Designing a minibinder against Geobacter argillaceus phosphonoacetate hydrolase

The target is phosphonoacetate hydrolase from Geobacter argillaceus, possibly a single domain of it.

Target sequence: MQGHGPVNSFGSREAASLRREMWFTEDTLKAQGAVLKNSGGIMAKGYLANKEHMSAIQMLGKGLAKRAGFRCEWCGGSDDLRPWDYRPDQEPEEAGLALLCSGCRELADGRQGDAHQLRGIRDALWSDIPAVAEGAARVLARSREPWAREAIDESFIDDTVKAELLKGL

The starting design is a minibinder of 83 residues: SKERLLKSPNKVIKKFGEKKAKENPEFRKVLEEKYNGKPDNLEDLYNRVLEFFKELEKKGILTDDQEYFFSKSLKFIKKIIGQ

Modelled complex:
């Protein structure tokens, strides 16, 4: 369980030298990856790939927190802010990450939100960041809120994504 | 994204304006006269949306939802211009 606090929620600024140490061993990690591939262990390959993915997200943490103004990019709250990965199957980049509070990460995980909580993420639809706008739209499209579908349609979210989200309605 | 906004130049105005034009023929005329066609660039798009918003304000018929819509649209376009 990670603590809360926007500065410390995703690898924190006080860990900058720790990040450099991790980055400094990148050649070692690449060599370890090659050795593990030759051994044929799927578990070992998945472990190194996941570690590299999480390390890449950690390296993006400063830029992400600055972009977010140290607030949840969906609701504006500040409780237990952590990066949320909208595109886990792709190389991490800031456009595929959103800084989210614990409550919004639960929404992202599929928990049904109440009307108040869902109204609180409406503004995220107007972000130019896909993890923020499209991520919030996916939560709202699953909801039963009567205003959600029109709000998604009125936003500037990519038309292909809108079509996907709204066709089952 | 800058290119997508220009390819669909009146998305903001079209979406809102079509609803309003059905409810008020006077705004249909404004929509057709001022916001028909493709903007030359993003600044032109911003100005067209802003002028449309100002005309609706002047006529005193904006609801809170319409004001929200225009405010968010203008902020979004302006952010894209600054990129």
């Amino acid at each position: 369980m990670q603590g809360h606090g926007p500065v410390n929620s995703f690898g924190s600024r006080e860990a900058a030298s720790l990040r450099r140490e991790m980055w400094f061993t990148e050649d070692t990690l690449k060599a370890q990856g090659a050795v593990l591939k030759n051994s044929g262990g799927i578990m070992a390959k998945g472990y190194l790939a996941n570690k590299e993915h999480m390390s890449a997200i950690q390296m993006l943490g400063k830029g992400l927190a600055k972009r977010a103004g140290f607030r949840c990019e969906w609701c504006g709250g500040s409780d237990d802010l952590r990066p949320w990965d909208y595109r886990p199957d792709q190389e991490p980049e800031e456009a595929g990450l959103a800084l989210l509070c614990s409550g919004c990460r639960e929404l992202a995980d599929g928990r049904q939100g109440d009307a108040h909580q869902l109204r609180g993420i409406r503004d995220a639809l107007w972000s130019d960041i896909p993890a923020v706008a499209e991520g919030a739209a996916r939560v709202l499209a699953r909801s039963r809120e009567p205003w959600a579908r029109e709000a998604i349609d009125e936003s500037f979210i990519d038309d292909t994504v809108k079509a996907e989200l709204l066709k089952g309605l | 994204s800058k290119e997508r906004l220009l390819k669909s130049p009146n998305k903001v105005i079209k979406k809102f304006g079509e609803k309003k034009a059905k409810e008020n023929p006077e705004f249909r005329k404004v929509l057709e006269e001022k916001y028909n066609g493709k903007p030359d660039n993003l600044e032109d798009l911003y100005n067209r949306v802003l002028e449309f918003f100002k005309e609706l304000e002047k006529k005193g018929i904006l609801t809170d939802d319409q004001e929200y819509f225009f405010s968010k649209s203008l902020k979004f376009i302006k952010k894209i211009i600054g990129q």

The target's site comprises R122, D123, W126, E150, D153, E154, D159 and K162 in helices, and S127, D128, S155 and F156 in loops. It is a largely acidic surface with two aromatic side chains. The binder meets it with helices 1 and 4. Below, residues numbered up to 83 are the binder's, and all higher numbers are the target's.

Every structure and outcome here comes from computation, and no affinity has been measured. Each variant is built on the current lead, initially the starting design, and compared with it.

1. According to the prediction, K72Y makes the binder far worse at holding the target. In helix 4, K72 forms a salt bridge with D123 and lies against W126. Tyrosine is bulkier and uncharged, so it cannot keep that bridge. The variant yields no reliable bound structure, leaving its contacts unknown.

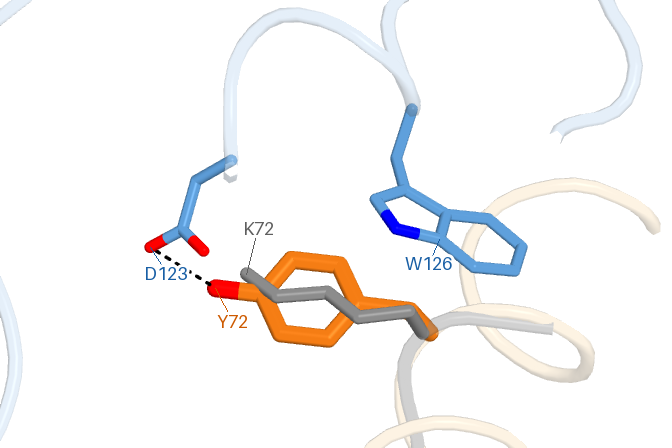
K72Y beside target D123 and W126, with the old side chain gray, the new one orange and target residues blue. Dashes in these pictures mark polar contacts in a single prediction; the text follows the consensus of the predictions, so the two can differ.

2. R4N: predicted binding holds steady versus the current lead. R4, in helix 1, hydrogen-bonds to the backbone of F156 and rests against D158, whereas the shorter asparagine only grazes D158. The arginine's contacts appear dispensable, and the lead is unchanged.

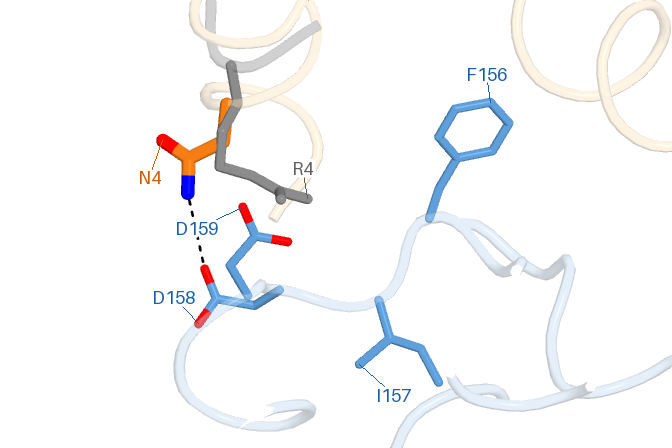
R4N with target F156, I157, D158 and D159.

3. Modelled binding, given K79F, drops sharply. K79, late in helix 4, both touches D128 and forms a salt bridge with it. Phenylalanine keeps the touch without the charge. Although K72 settles against D123, S73 leaves F156 and Q83 loses its hydrogen bond to D128. A greasy ring is probably a poor partner for this carboxylate.

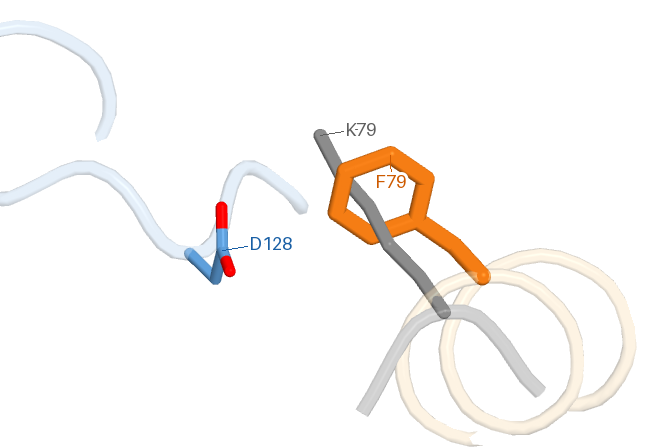
K79F next to target D128.

4. F76L is predicted to make the binder worse at holding the target. From helix 4, F76 spans S127, D128 and F156. Leucine still reaches D128 and F156 but misses S127, suggesting that the broad ring fills this space better than a smaller branched chain.

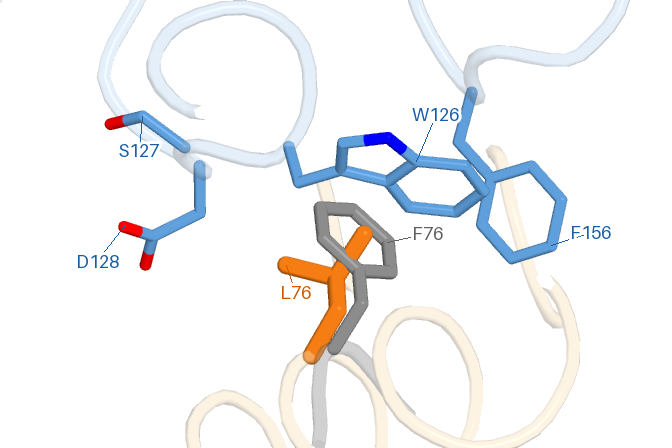
F76L among target W126, S127, D128 and F156.

5. F69L: computed binding stays about level with the current lead. Leucine sits against W126 and E154 just as phenylalanine does, so this helix 4 position seems to need hydrophobic bulk but not necessarily a ring. With no gain, F69 stays.

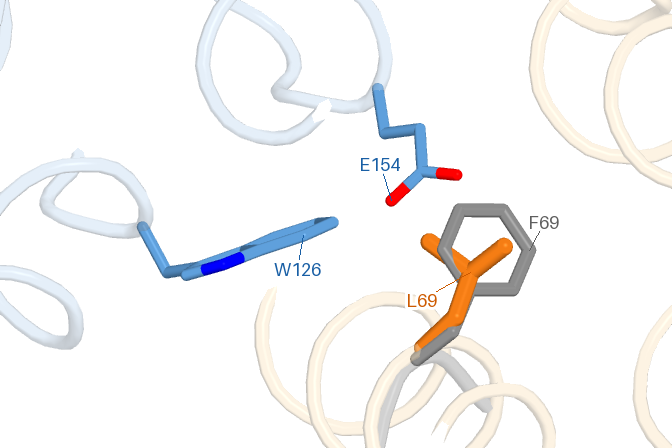
F69L with target W126 and E154.

6. Predicted binding, given L5M, F69L and I77V together, falls steeply. The binder shifts on the target. In helix 1, M5 loses the contact L5 makes with F156, while V77 in helix 4 keeps its own. L69 now touches E150 and A151 as well as W126 and E154. Since F69L alone is neutral, the cost probably comes from the other mutations or from the combination.

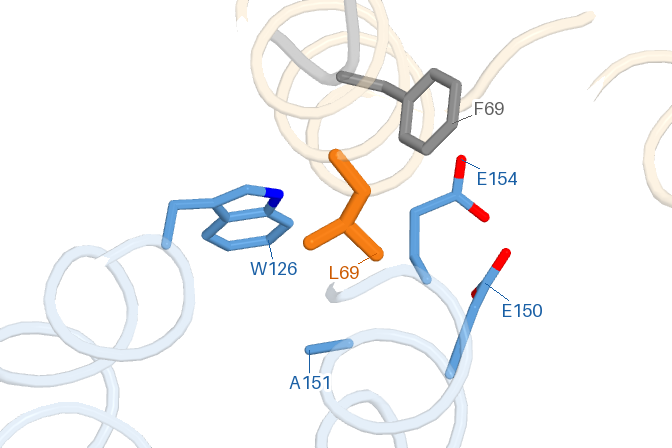
The F69L mutation of this variant with target W126, E150, A151 and E154.

7. In the model, R4K, F69W and K79F together make the binder far worse at holding the target. No trustworthy complex emerges for comparison with the old contacts of R4 (F156, D158), F69 (W126, E154) and K79 (D128). K79F is very costly by itself and could account for the result, so little can be concluded about K4 or W69.

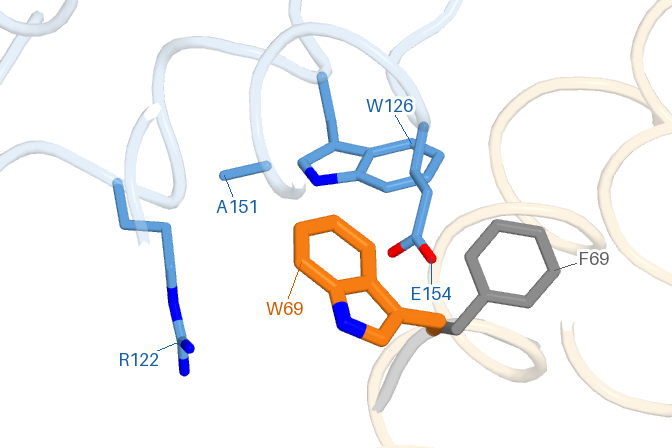
The F69W mutation of this variant with target R122, W126, A151 and E154.

8. Y68F: predicted binding deteriorates greatly versus the current lead. Y68, in helix 4, leans on R122 and hydrogen-bonds to D123. Phenylalanine touches R122, D123 and W126, and K72 also gains contact with D123, but the hydrogen bond is gone. Only the hydroxyl has been removed, which suggests that extra packing cannot replace a donor for this aspartate.

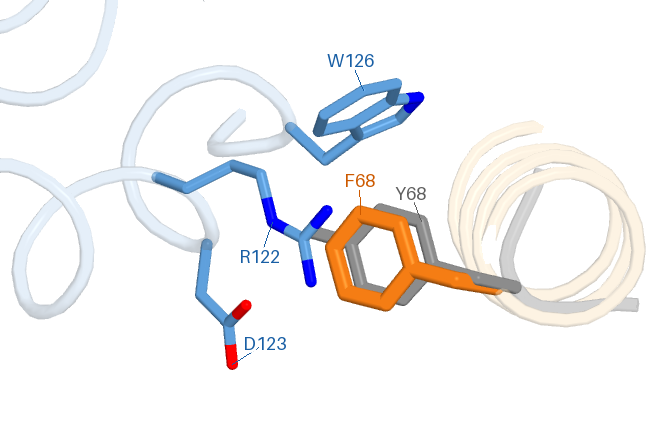
Y68F with target R122, D123 and W126.

9. Expected binding, given K72S, drops. Serine still touches W126 but has neither the reach nor the charge for the salt bridge to D123. Both replacements of K72 remove the positive charge and both fare worse, pointing to that bridge as the lysine's likely contribution.

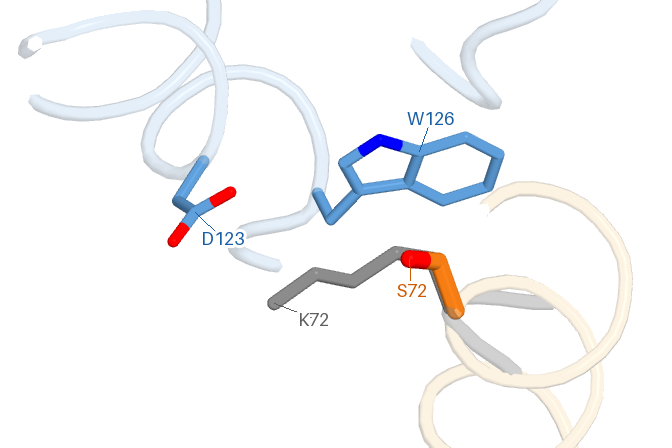
K72S with target D123 and W126.

10. According to the prediction, V12T, F16Y and F53M together make the binder far better at holding the target. The binder repositions. In helix 1, T12 keeps the valine's contact with F156 and adds E154, and Y16 lies against E154 where F16 has no lasting contact. Position 53, in helix 3, stays off the target. P9 and I13 now meet F156 and K19 forms a salt bridge with E154, while R4 and L5 let go of F156. The new seating of helix 1 may explain the gain, but no single mutation can be credited. All three are carried forward in the current lead.

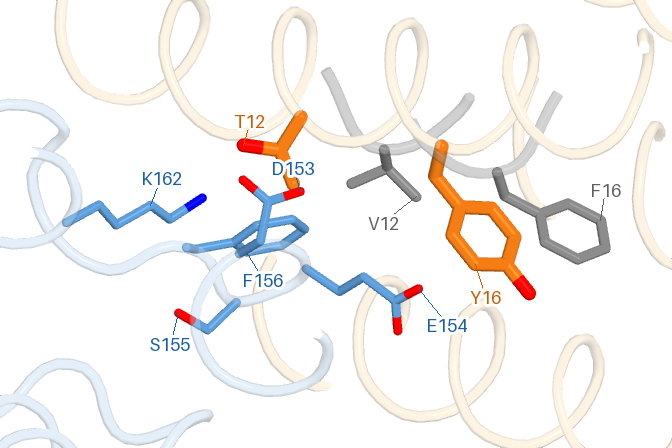
V12T and F16Y with target D153, E154, S155, F156 and K162, the old binder overlaid on the new pose.

11. Y16H: modelled binding deteriorates versus the current lead. Histidine trades the tyrosine's packing against E154 for a hydrogen bond to it. R4 gains a salt bridge with D158 and T12 a hydrogen bond to K162, but Y68 loses R122. The added polar contacts apparently do not make up for the lost packing, and Y16 stays.

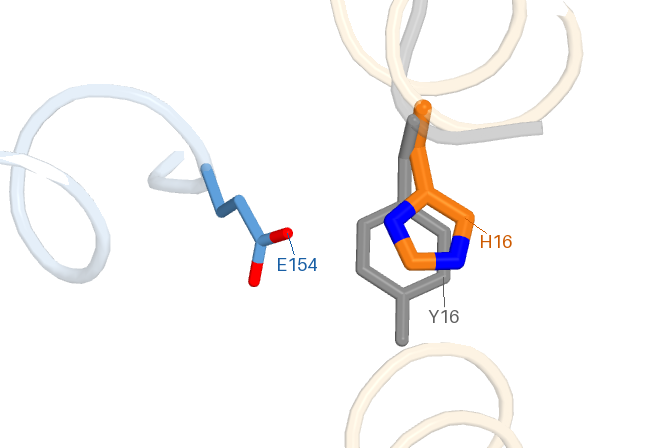
Y16H next to target E154.

12. Computed binding, given Y68D, declines. In the current lead, Y68 rests on R122 and W126 and hydrogen-bonds to D123. Aspartate holds none of these and brings negative charge toward an acidic surface. I80 also loses D128, though T12 gains a hydrogen bond to K162. As with Y68F, the missing bond to D123 is a plausible cause.

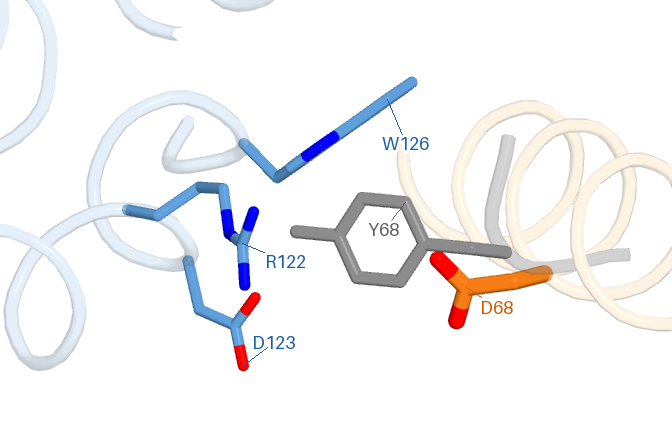
Y68D with target R122, D123 and W126.

13. P9L is predicted to make the binder better at holding the target. Both residues touch F156, so the contact partners alone do not explain the gain. Leucine may cover the ring more fully, and it generally suits a helix better than proline. P9L joins the current lead.

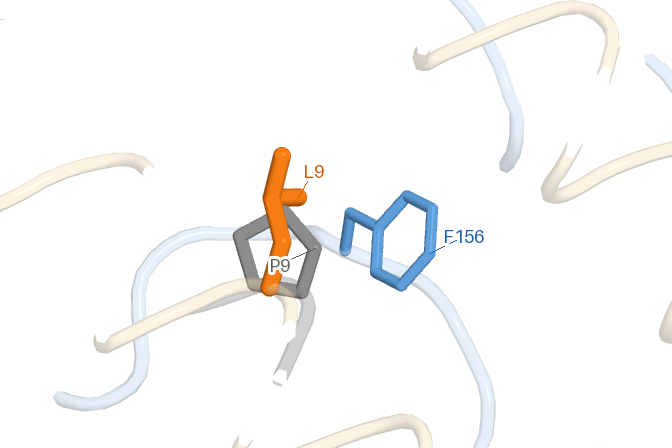
P9L next to target F156.

14. K20R: predicted binding holds steady versus the current lead. K20, in helix 1, has no persistent target contact, while arginine reaches E154 and forms a salt bridge. K19 already pairs with that glutamate, which may be why another cation adds little. The mutation is not kept.

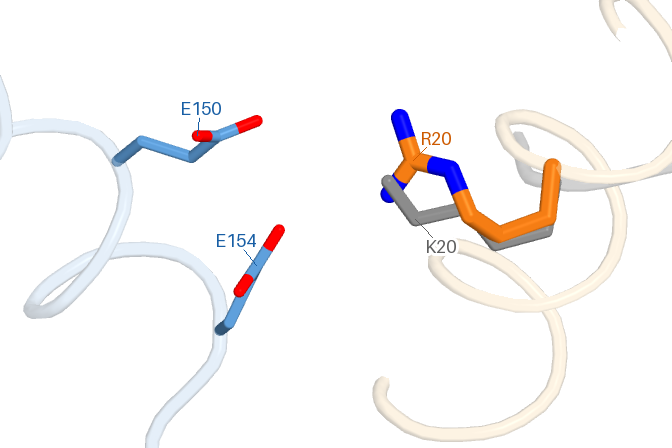
K20R with target E150 and E154.

15. Modelled binding, given Q83R, stays level. At the binder's C-terminal residue, a hydrogen bond to D128 becomes a salt bridge. K79 already supplies a countercharge there, and a chain end is often mobile, so either polar side chain may serve. Q83 stays.

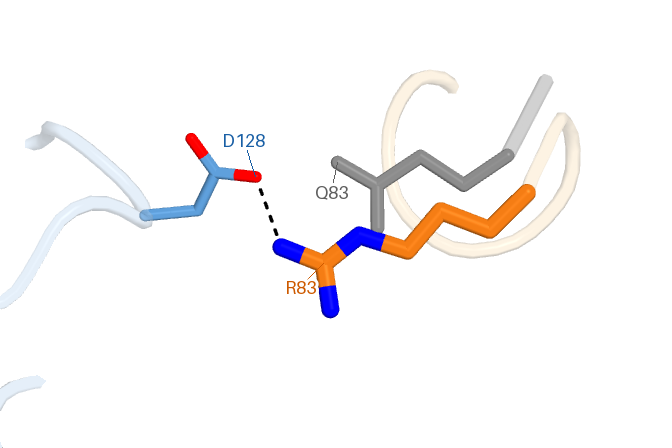
Q83R next to target D128.

16. According to the prediction, T12I makes the binder no better or worse at holding the target. Isoleucine touches F156 as threonine does, while K11 loses its salt bridge with D159. The threonine hydroxyl therefore seems inessential, and the lead keeps T12.

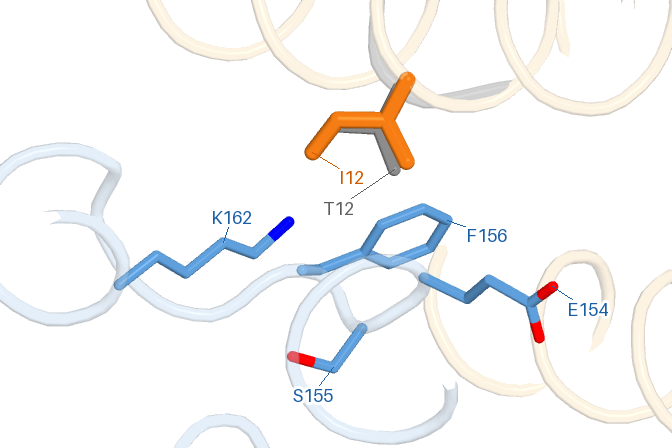
T12I with target E154, S155, F156 and K162.

17. K15N, S73F and F76Y: predicted binding deteriorates greatly versus the current lead. In helix 1, N15 gives up the lysine's salt bridge with D153. In helix 4, the bulky F73 meets W126 instead of F156, and Y76 keeps F156 but loses S127 and D128. The K11–D159, I13–F156 and Y68–W126 contacts also disappear, though K20 gains a salt bridge with E150. Crowding and lost charge may both contribute, but the mutations cannot be judged separately.

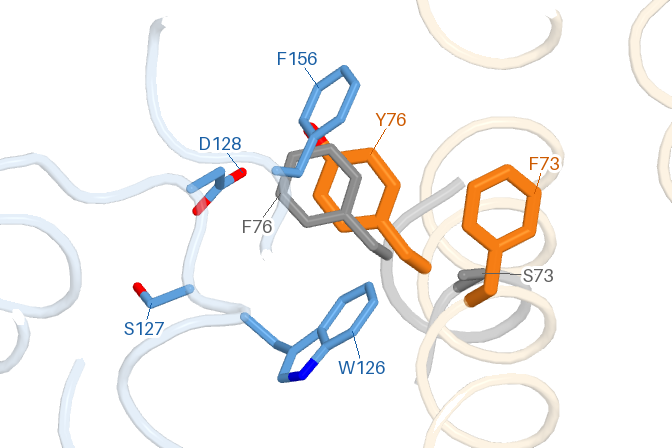
F76Y and S73F with target W126, S127, D128 and F156.

The best design overall is variant 13, which carries P9L, V12T, F16Y and F53M. It is predicted to bind far better than the start, and its interface is modelled with confidence.

Final sequence: SKERLLKSLNKTIKKYGEKKAKENPEFRKVLEEKYNGKPDNLEDLYNRVLEFMKELEKKGILTDDQEYFFSKSLKFIKKIIGQ

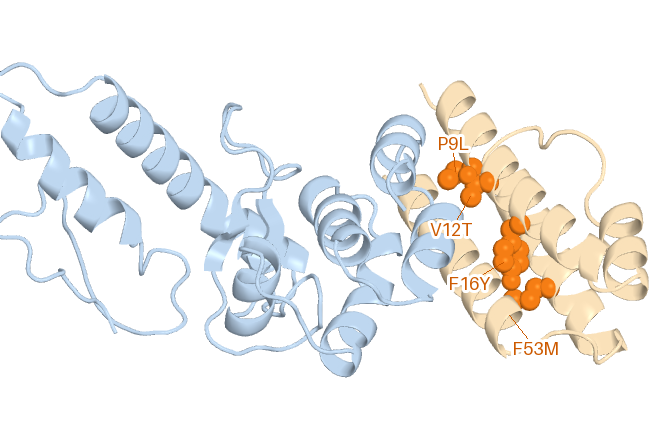
The final complex, with the target pale blue, the binder pale orange and side chains that differ from the start as orange spheres.

The predictions favor a binder that surrounds the target's aromatic residues and answers its acidic ones with lysines and hydrogen-bond donors. Target F156 is enclosed by L9, T12, I13, S73 and F76. Leucine is preferred to proline at 9, threonine and isoleucine both serve at 12, and phenylalanine beats leucine at 76. Target W126 is covered by Y68, F69 and K72, with leucine also tolerated at 69. Against E154, tyrosine at 16 does better than histidine.

The clearest polar preferences lie in helix 4: tyrosine at 68 and lysine at 72 for D123, and lysine at 79 for D128. In helix 1, K11 pairs with D159, K15 with D153, and K19 with E150 and E154, though none is tested alone. The predictions argue against removing the hydroxyl at 68 or the charge at 72 or 79, and against shrinking 76. They show no benefit from extra salt bridges at 20 or 83, where the acidic partner already has a lysine.